# Redesigning a minibinder against a CYTH domain protein

The target is a CYTH domain-containing protein from Lachnospiraceae.

Target sequence: MGVEIERKWLVTEESLSKEQTIRKDELDYSDMEQGYLCRNPVVRIRKAKYKDGRTEFILCYKGKGLLEREEYNLPLTEEAYLVLREKIEGRLIEKRRYRLPYGKYCIEWDIFKADLKGLMYAEVEFPSGEEALAFHPPSWFSRELTGEAGYSNADLAFQ

Starting binder: MTEYEELAEQILRSILDKPGDDPELRERALKIVEIIFEAKKLQFADNTDELDEMYDRLYEKNRRR

Predicted starting complex, target first:
């Protein structure tokens, strides 16, 4: 179990126009669908199909806690995923996540599909709060959304 | 088989695809099944013994494959 320190930004077509060096065809990615079995505590299931054709099915549990929070994943078979998908609450979220190297960090660039088409996020995970605070986002990141209500994947699933 | 038994079975079967018995993964899976049932207000036996028994049956069946 580890501590996840993450910052999130909106990406818009306008902000993205400032970036001319990204070559999507060279990036690793996965096509994802995910839904929530329950929101509180968070129990989420996800199907991820990777660029190389490999498919993973994962259940993620996030416990409650102010100081320490249990987080862990369970692998799912495809059959289990399909049964559980029939039990999700809220909407099924579909997105493609590109993984873009950026210095020693990795930018996770989410491009949403279906009902959320047009929405894009960028997320970066940090090994410490100090590094998170010092991070200067590239110019194609728009407004920072870290910690803002309404913008988590769970919030999107229950709108 | 009831709806909640099917859900529990599928979660437990998923972790049995890993080589060997992993006691921590088993404990996580049993806890997650209970959490899901509580959150969705589904009835399953009020004790963990039935989930442990289900796991043991699935483990034995999987080992014989």
């Amino acid at each position: 179990m580890g501590v996840e320190i993450e910052r999130k930004w909106l990406v818009t077509e306008e902000s993205l126009s400032k970036e001319q060096t990204i070559r999507k065809d060279e990036l690793d990615y996965s096509d994802m669908e995910q839904g929530y079995l329950c929101r509180n505590p968070v129990v989420r299931i996800r199907k991820a199909k990777y660029k190389d054709g490999r498919t993973e099915f994962i259940l993620c549990y996030k416990g409650k806690g102010l100081l320490e929070r249990e987080e862990y994943n369970l692998p799912l078979t495809e059959e289990a995923y399909l049964v559980l998908r029939e039990k999700i609450e809220g909407r099924l979220i579909e997105k493609r996540r590109y993984r873009l190297p950026y210095g020693k960090y990795c930018i996770e660039w989410d491009i949403f599909k279906a009902d959320l088409k047009g929405l894009m996020y960028a997320e970066v995970e940090f090994p410490s709060g100090e590094e998170a605070l010092a991070f200067h986002p590239p110019s194609w990141f728009s407004r920072e959304l870290t910690g803002e209500a309404g913008y988590s994947n769970a919030d999107l699933a229950f709108q | 088989m009831t709806e909640y038994e099917e859900l529990a079975e599928q979660i437990l079967r998923s972790i049995l695809d890993k080589p060997g018995d992993d006691p921590e993964l088993r404990e996580r899976a049993l806890k997650i099944v209970e959490i899901i049932f509580e959150a969705k207000k589904l009835q399953f036996a009020d004790n963990t013994d039935e989930l442990d028994e289900m796991y043991d049956r699935l483990y034995e069946k999987n080992r014989r494959r």

All the structures and binding effects described here are computed predictions, not laboratory measurements.

Trial 1. Q10->A + K18->F changes the binder's first helix, where Q10 rests against A80 and V83 on a target helix and K18 only grazes the target's P75. The variant shows better predicted binding and becomes the working design. A10 keeps the old contacts and adds the target's L84, F18 lies against P75 and L76, and the binder's E6 and L7 pick up the target's K87. Both replacements put nonpolar side chains on a largely nonpolar surface, which probably helps, though their separate shares are unknown.

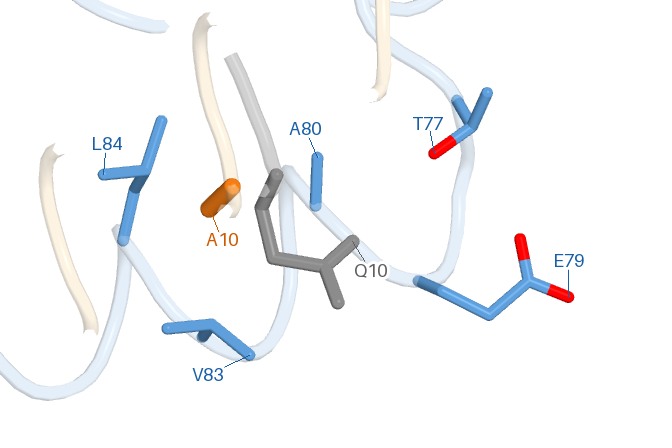
Q10->A beside target residues A80, V83 and L84, with the old side chain in gray, the new one in orange and the target's residues in blue. Throughout, dashed lines are the polar contacts of just the one model drawn; some don't hold up in repeat predictions, and the text doesn't count them.

Trial 2. A10->G removes the methyl group that sits against the target's A80, V83 and L84. This renders the binder far less potent in the prediction, and the working design keeps A10. The model can no longer place the binder with confidence. Glycine both empties a small hydrophobic space and makes a helix more flexible, and either could be responsible.

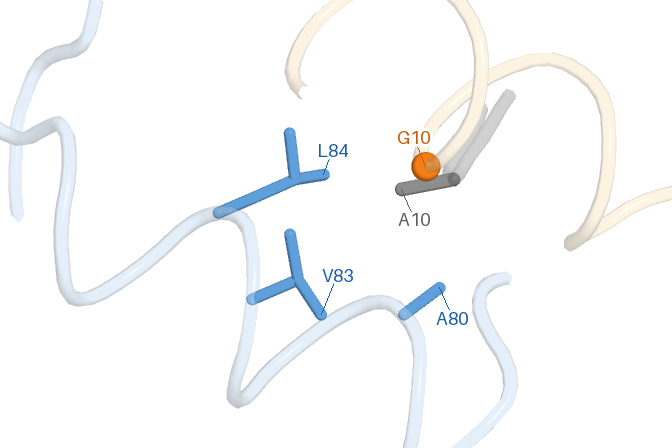
A10->G next to the target's A80, V83 and L84.

Trial 3. A29->I enlarges a residue on the binder's second helix that touches L74, on a target strand. Modelling suggests much poorer binding, so the replacement is dropped. No reliable bound arrangement emerges. Isoleucine would seem a natural partner for leucine, but there may simply be no room here for its branched side chain.

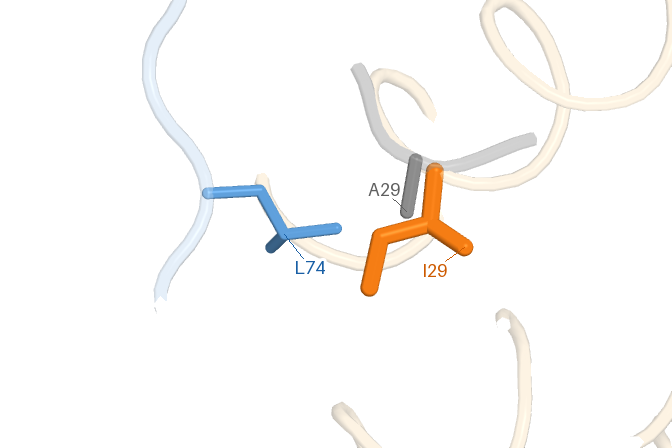
A29->I and the target's L74.

Trial 4. D17->E + A29->L lengthens the binder's D17, which leans on the target's loop residue T77, and puts leucine in place of the alanine facing L74. Predicted recognition of the target is far poorer, and neither replacement is kept. Again the binder's placement is uncertain. Crowding at position 29 would fit the isoleucine result, although a contribution from E17 cannot be excluded.

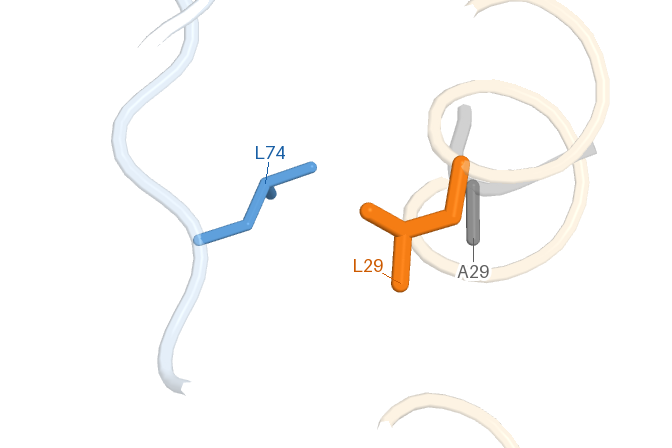
A29->L with the target's L74.

Trial 5. S14->G strips the side chain from a first-helix serine that contacts the target's L76 and hydrogen-bonds to the backbone of T77. The computed result is weaker binding, and S14 stays. G14 only brushes P75, L76, T77 and A80, and the hydrogen bond is gone. The binder's I15 gains the target's L74, but A10 loses A80. Serine probably pins the helix to this loop, a hold that the more flexible glycine does not reproduce.

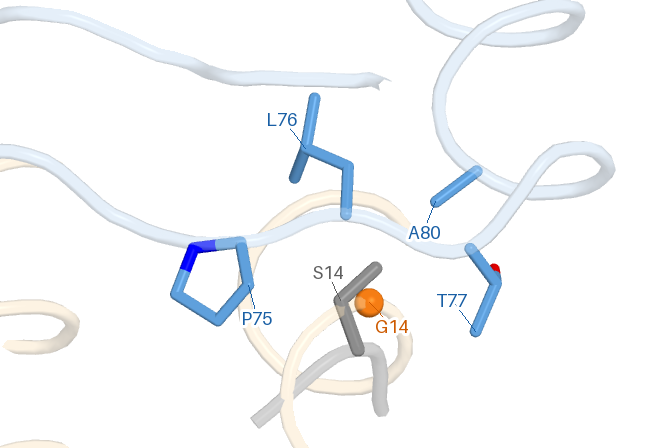
S14->G among the target's P75, L76, T77 and A80.

Trial 6. A29->K puts a long, flexible, charged side chain where alanine meets the target's L74. The variant shows far poorer predicted binding and is set aside. It yields no trustworthy model of the complex. Burying a charge beside leucine would be costly, but the explanation that also covers isoleucine and leucine is size: all three are much larger than alanine.

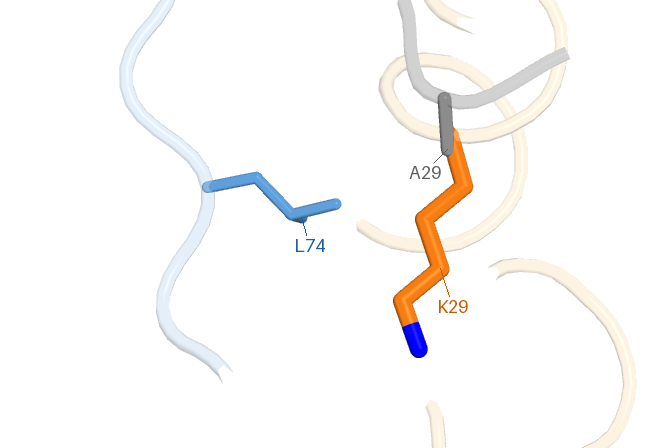
A29->K beside the target's L74.

Trial 7. E3->P + F18->A alters both ends of the binder's first helix, where E3 skims the target's K87 and F18 covers P75 and L76. In the prediction, the pair leaves the binder about as potent as before, and the working design is unchanged. P3 still skims K87, while A18 retains only a faint touch on P75. Proline is often tolerated in the first turn of a helix. The phenylalanine seems dispensable here, unless the two replacements offset each other.

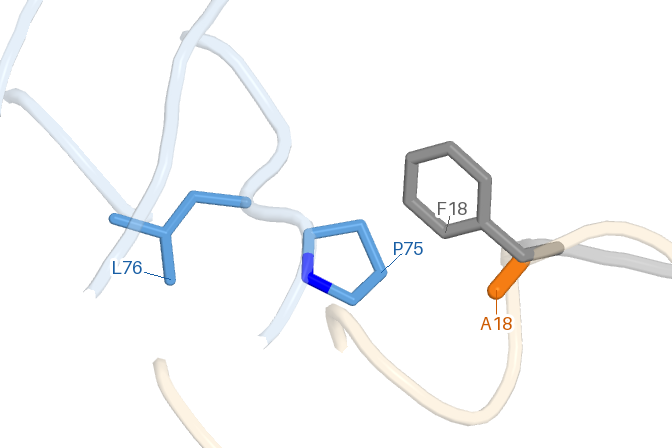
F18->A near the target's P75 and L76.

Trial 8. K31->E reverses the charge of a second-helix lysine that forms a salt bridge with the target's loop residue E70. Modelling suggests poorer binding, so lysine is retained. E31 makes only glancing contact with the target's Y72, and the binder's L25 slips off L74. An acid now sits near an acid, and repulsion is a likely cause.

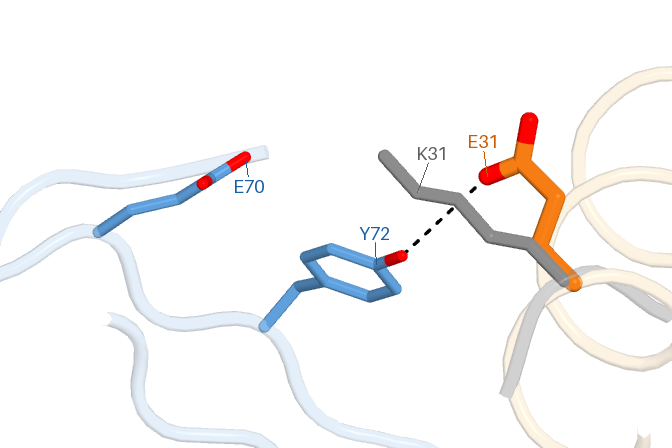
K31->E with the target's E70 and Y72.

Trial 9. K40->G removes a second-helix lysine that rests on the target's L37, hydrogen-bonds to the backbones of L37 and K87, and forms a salt bridge with E89. Predicted recognition is much poorer, and the replacement is discarded. The model finds no convincing way to seat the binder. Lysine probably acts as an anchor, its charged tip tying together parts of the target that are distant in sequence, though glycine may also loosen the helix.

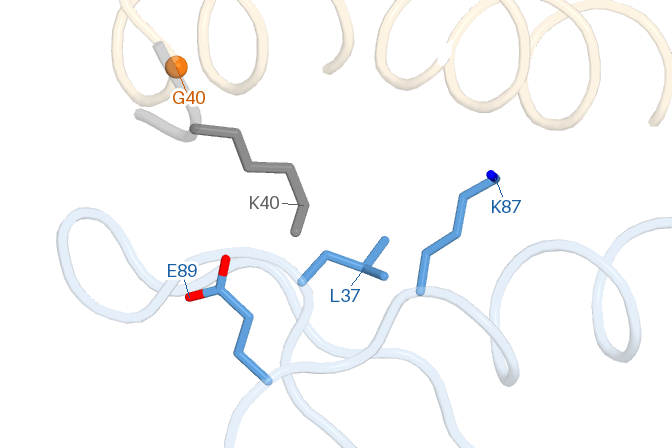
K40->G and the target's L37, K87 and E89.

Trial 10. L7->I swaps one isomer for another on the binder's first helix, against the target's L84 and K87. Binding is computed to be tighter, and I7 enters the working design. It touches the same target residues as leucine did. The binder's E3 settles onto K87, while E6 loses V83 and L25 loses L74. Branching closer to the backbone may fit this surface better, but the contacts alone do not explain the gain.

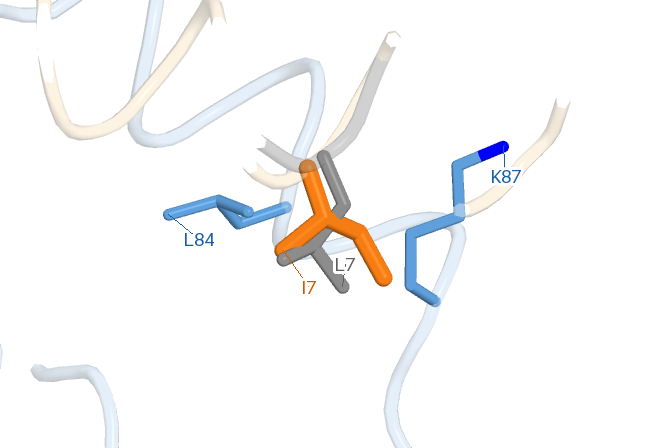
L7->I against the target's L84 and K87.

Trial 11. E6->A + I36->L changes the binder's E6, which lies along the target's K87 and forms a salt bridge with it, and I36, which sits on the strand residue V43. The variant shows poorer predicted binding and is not carried forward. A6 hardly reaches V83 and K87, while L36 touches both V43 and L37. Elsewhere, the binder's K31 gains a hydrogen bond to Y72, but A39 leaves the target's C38 and K40 loses its bond to the K87 backbone. The missing salt bridge, a shift caused by leucine, or both could account for the decline.

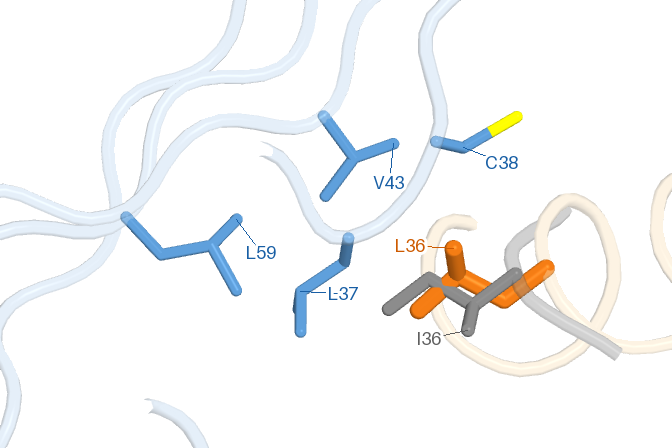
I36->L among the target's L37, C38, V43 and L59.

Trial 12. I7->F + A39->E places an aromatic ring where isoleucine meets the target's L84 and K87, and an acid where alanine meets C38. The pair renders the binder far less potent in the prediction, so the working design stands. Both new residues keep their predecessors' partners, and the binder's F18, L25 and K31 even gain contacts. However, E3 comes away from the target's K87, and K40 again loses its bond to that residue's backbone. Extra bulk at either position, or a charge against C38, may disturb the fit.

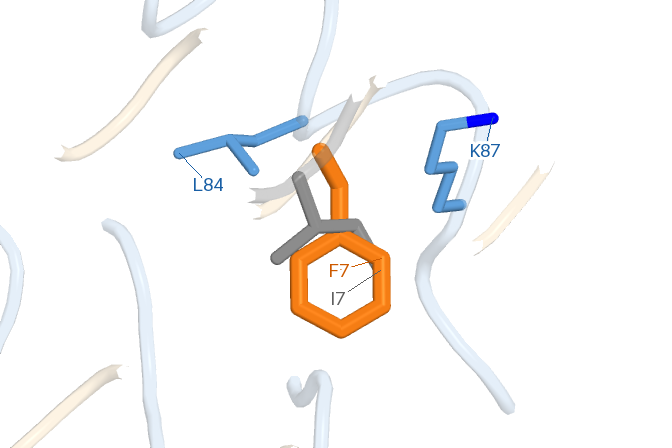
I7->F beside the target's L84 and K87.

Trial 13. I15->A trims a first-helix residue that only lightly touches the target's L74 and P75. Modelling suggests better binding, and A15 joins the working design. The alanine has no lasting contact with the target, but the binder's F18 gains L76, and L25 gains L74 and P75. Meanwhile A10 loses A80, S14 loses L76, and K31 loses its salt bridge to E70. With such a mixed exchange the cause is uncertain, although alanine favors helices and may give its neighbors room to settle.

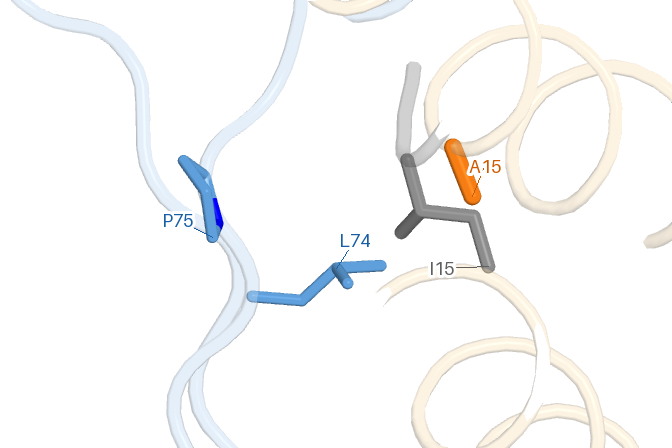
I15->A near the target's L74 and P75.

Trial 14. Y59->L replaces a tyrosine on the binder's third helix that makes no consistent contact with the target. Predicted recognition is essentially intact, and the working design keeps Y59. Leucine also stays clear of the target, which probably explains the lack of effect.

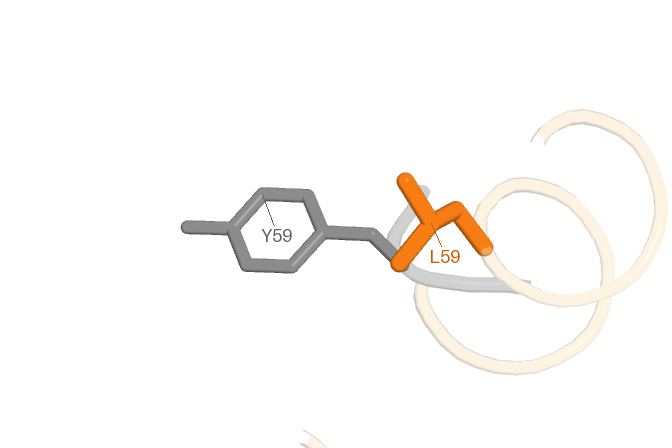
Y59->L on the binder, with no target residue close enough to be drawn.

Trial 15. F18->K + I35->Y restores the binder's original lysine where phenylalanine spans the target's P75, L76 and T77, and enlarges I35, which lies against Y61 and Y72. The computed result is weaker binding, and both replacements are dropped. K18 falls out of contact, and Y35 holds Y61 but not Y72. The binder's A10, S14 and D17 gain contacts, while L25 loses P75 and R28 loses L74. Since alanine was tolerated at position 18 in trial 7, losing the ring may not be the whole story, and either the lysine's charge or the tyrosine's bulk could matter.

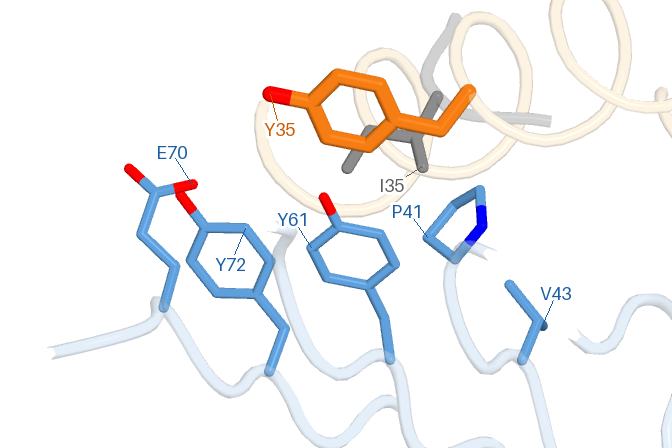
I35->Y surrounded by the target's P41, V43, Y61, E70 and Y72.

Trial 16. L30->I changes a second-helix residue of the binder that does not engage the target. The variant shows about the same predicted binding and is not adopted. I30 remains off the interface, and the binder's L25 loses the target's L74 at no apparent cost. A conservative swap away from the binding surface seems easy to absorb.

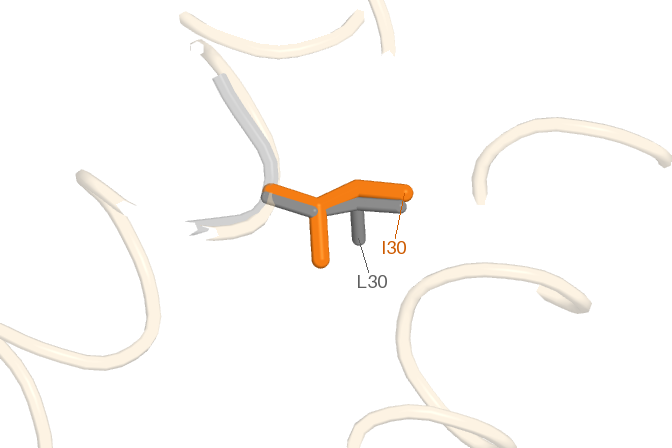
L30->I on the binder, too far from the target for any of its residues to be drawn.

Trial 17. Y4->A + P19->Y replaces two residues in the binder's first helix, neither of which has a stable contact with the target. The pair renders the binder more potent in the prediction and is taken into the working design. A4 stays off the interface, while Y19 lies against the target's P75. The binder's A10, S14 and D17 gain A80, L76 and T77 respectively, whereas L25 lets go of L74 and P75, and R28 loses a hydrogen bond to the N73 backbone. Aromatic rings often stack well on proline, so Y19 is a plausible contributor, but A4 may help too.

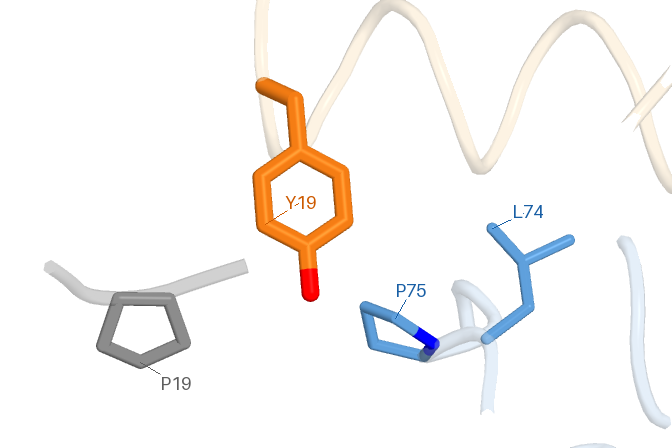
P19->Y beside the target's L74 and P75, with the old binder laid onto the new pose.

Trial 18. K31->R keeps the positive charge on a binder residue that, in the working design, again forms a salt bridge with the target's E70. Modelling suggests essentially unchanged binding, and K31 stays. Arginine forms no such bridge and only brushes Y61 and Y72. Set beside trial 8, this implies that avoiding a negative charge here matters more than the bridge itself.

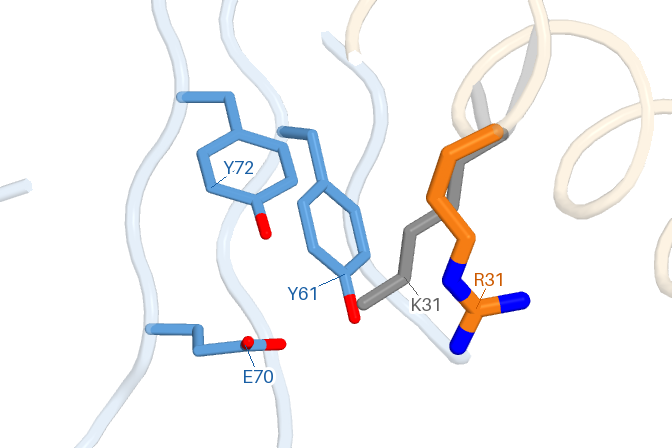
K31->R with the target's Y61, E70 and Y72.

Trial 19. K31->R + D49->E again replaces the lysine paired with the target's E70, and also lengthens a third-helix aspartate that lies off the interface. Predicted recognition is about the same, so the working design is left as it is. R31 grazes the target's Y72, E49 makes no lasting contact, and the binder's I32 loses Y61. Both replacements preserve charge, which may be why they are tolerated.

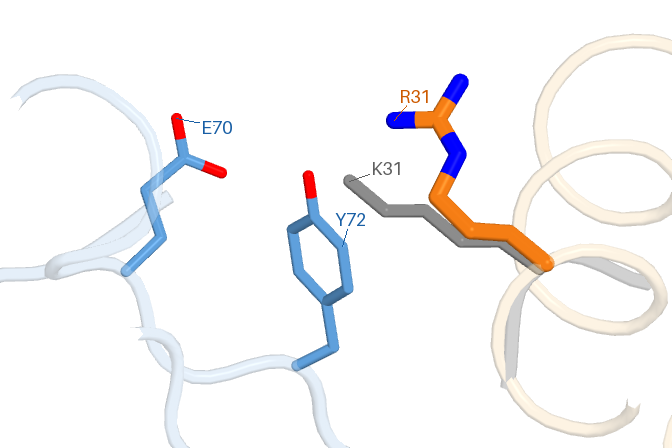
K31->R near the target's E70 and Y72.

The best design overall is the one from trial 17, carrying Y4->A + L7->I + Q10->A + I15->A + K18->F + P19->Y. It is predicted to bind far better than the starting binder, and its interface is modelled with confidence.

Final binder: MTEAEEIAEAILRSALDFYGDDPELRERALKIVEIIFEAKKLQFADNTDELDEMYDRLYEKNRRR

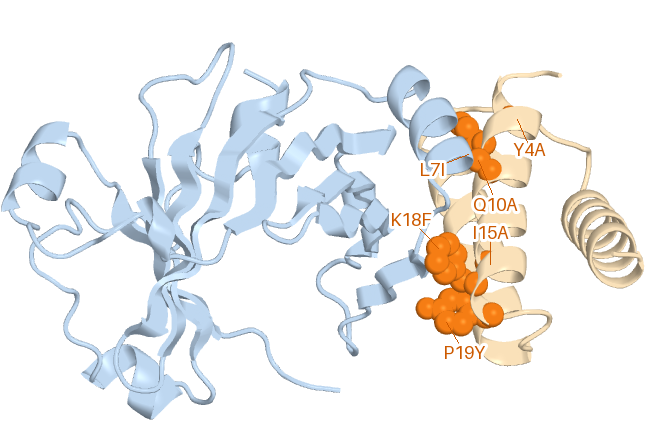
The final complex, with the target in pale blue, the binder in pale orange and the side chains that differ from the start as orange spheres.

For this target, the predictions favor two helices presenting compact nonpolar side chains, held in place by a few polar contacts. On the binder's first helix, I7, A10 and I11 cover the target's patch around L84, with isoleucine preferred to leucine at 7 and alanine strongly preferred to glycine at 10. E6 pairs with the target's K87, and S14 supplies a hydrogen bond to the T77 backbone. Position 15 does better small. F18 and Y19 cover the target's P75, though neither was tested alone.

On the second helix, the binder's I32, I35, I36 and A39 meet a largely hydrophobic surface formed by the target's C38, P41, V43, L59, Y61 and Y72. The predictions favor keeping alanine at binder position 29, lysine or arginine at 31, and lysine at 40, where it reaches the target's E89 and nearby backbone. They argue against glycine at 10, 14 or 40, a large side chain at 29, and an acid at 31. Added bulk at 7, 35 or 39 also deserves caution, although that evidence comes only from paired replacements.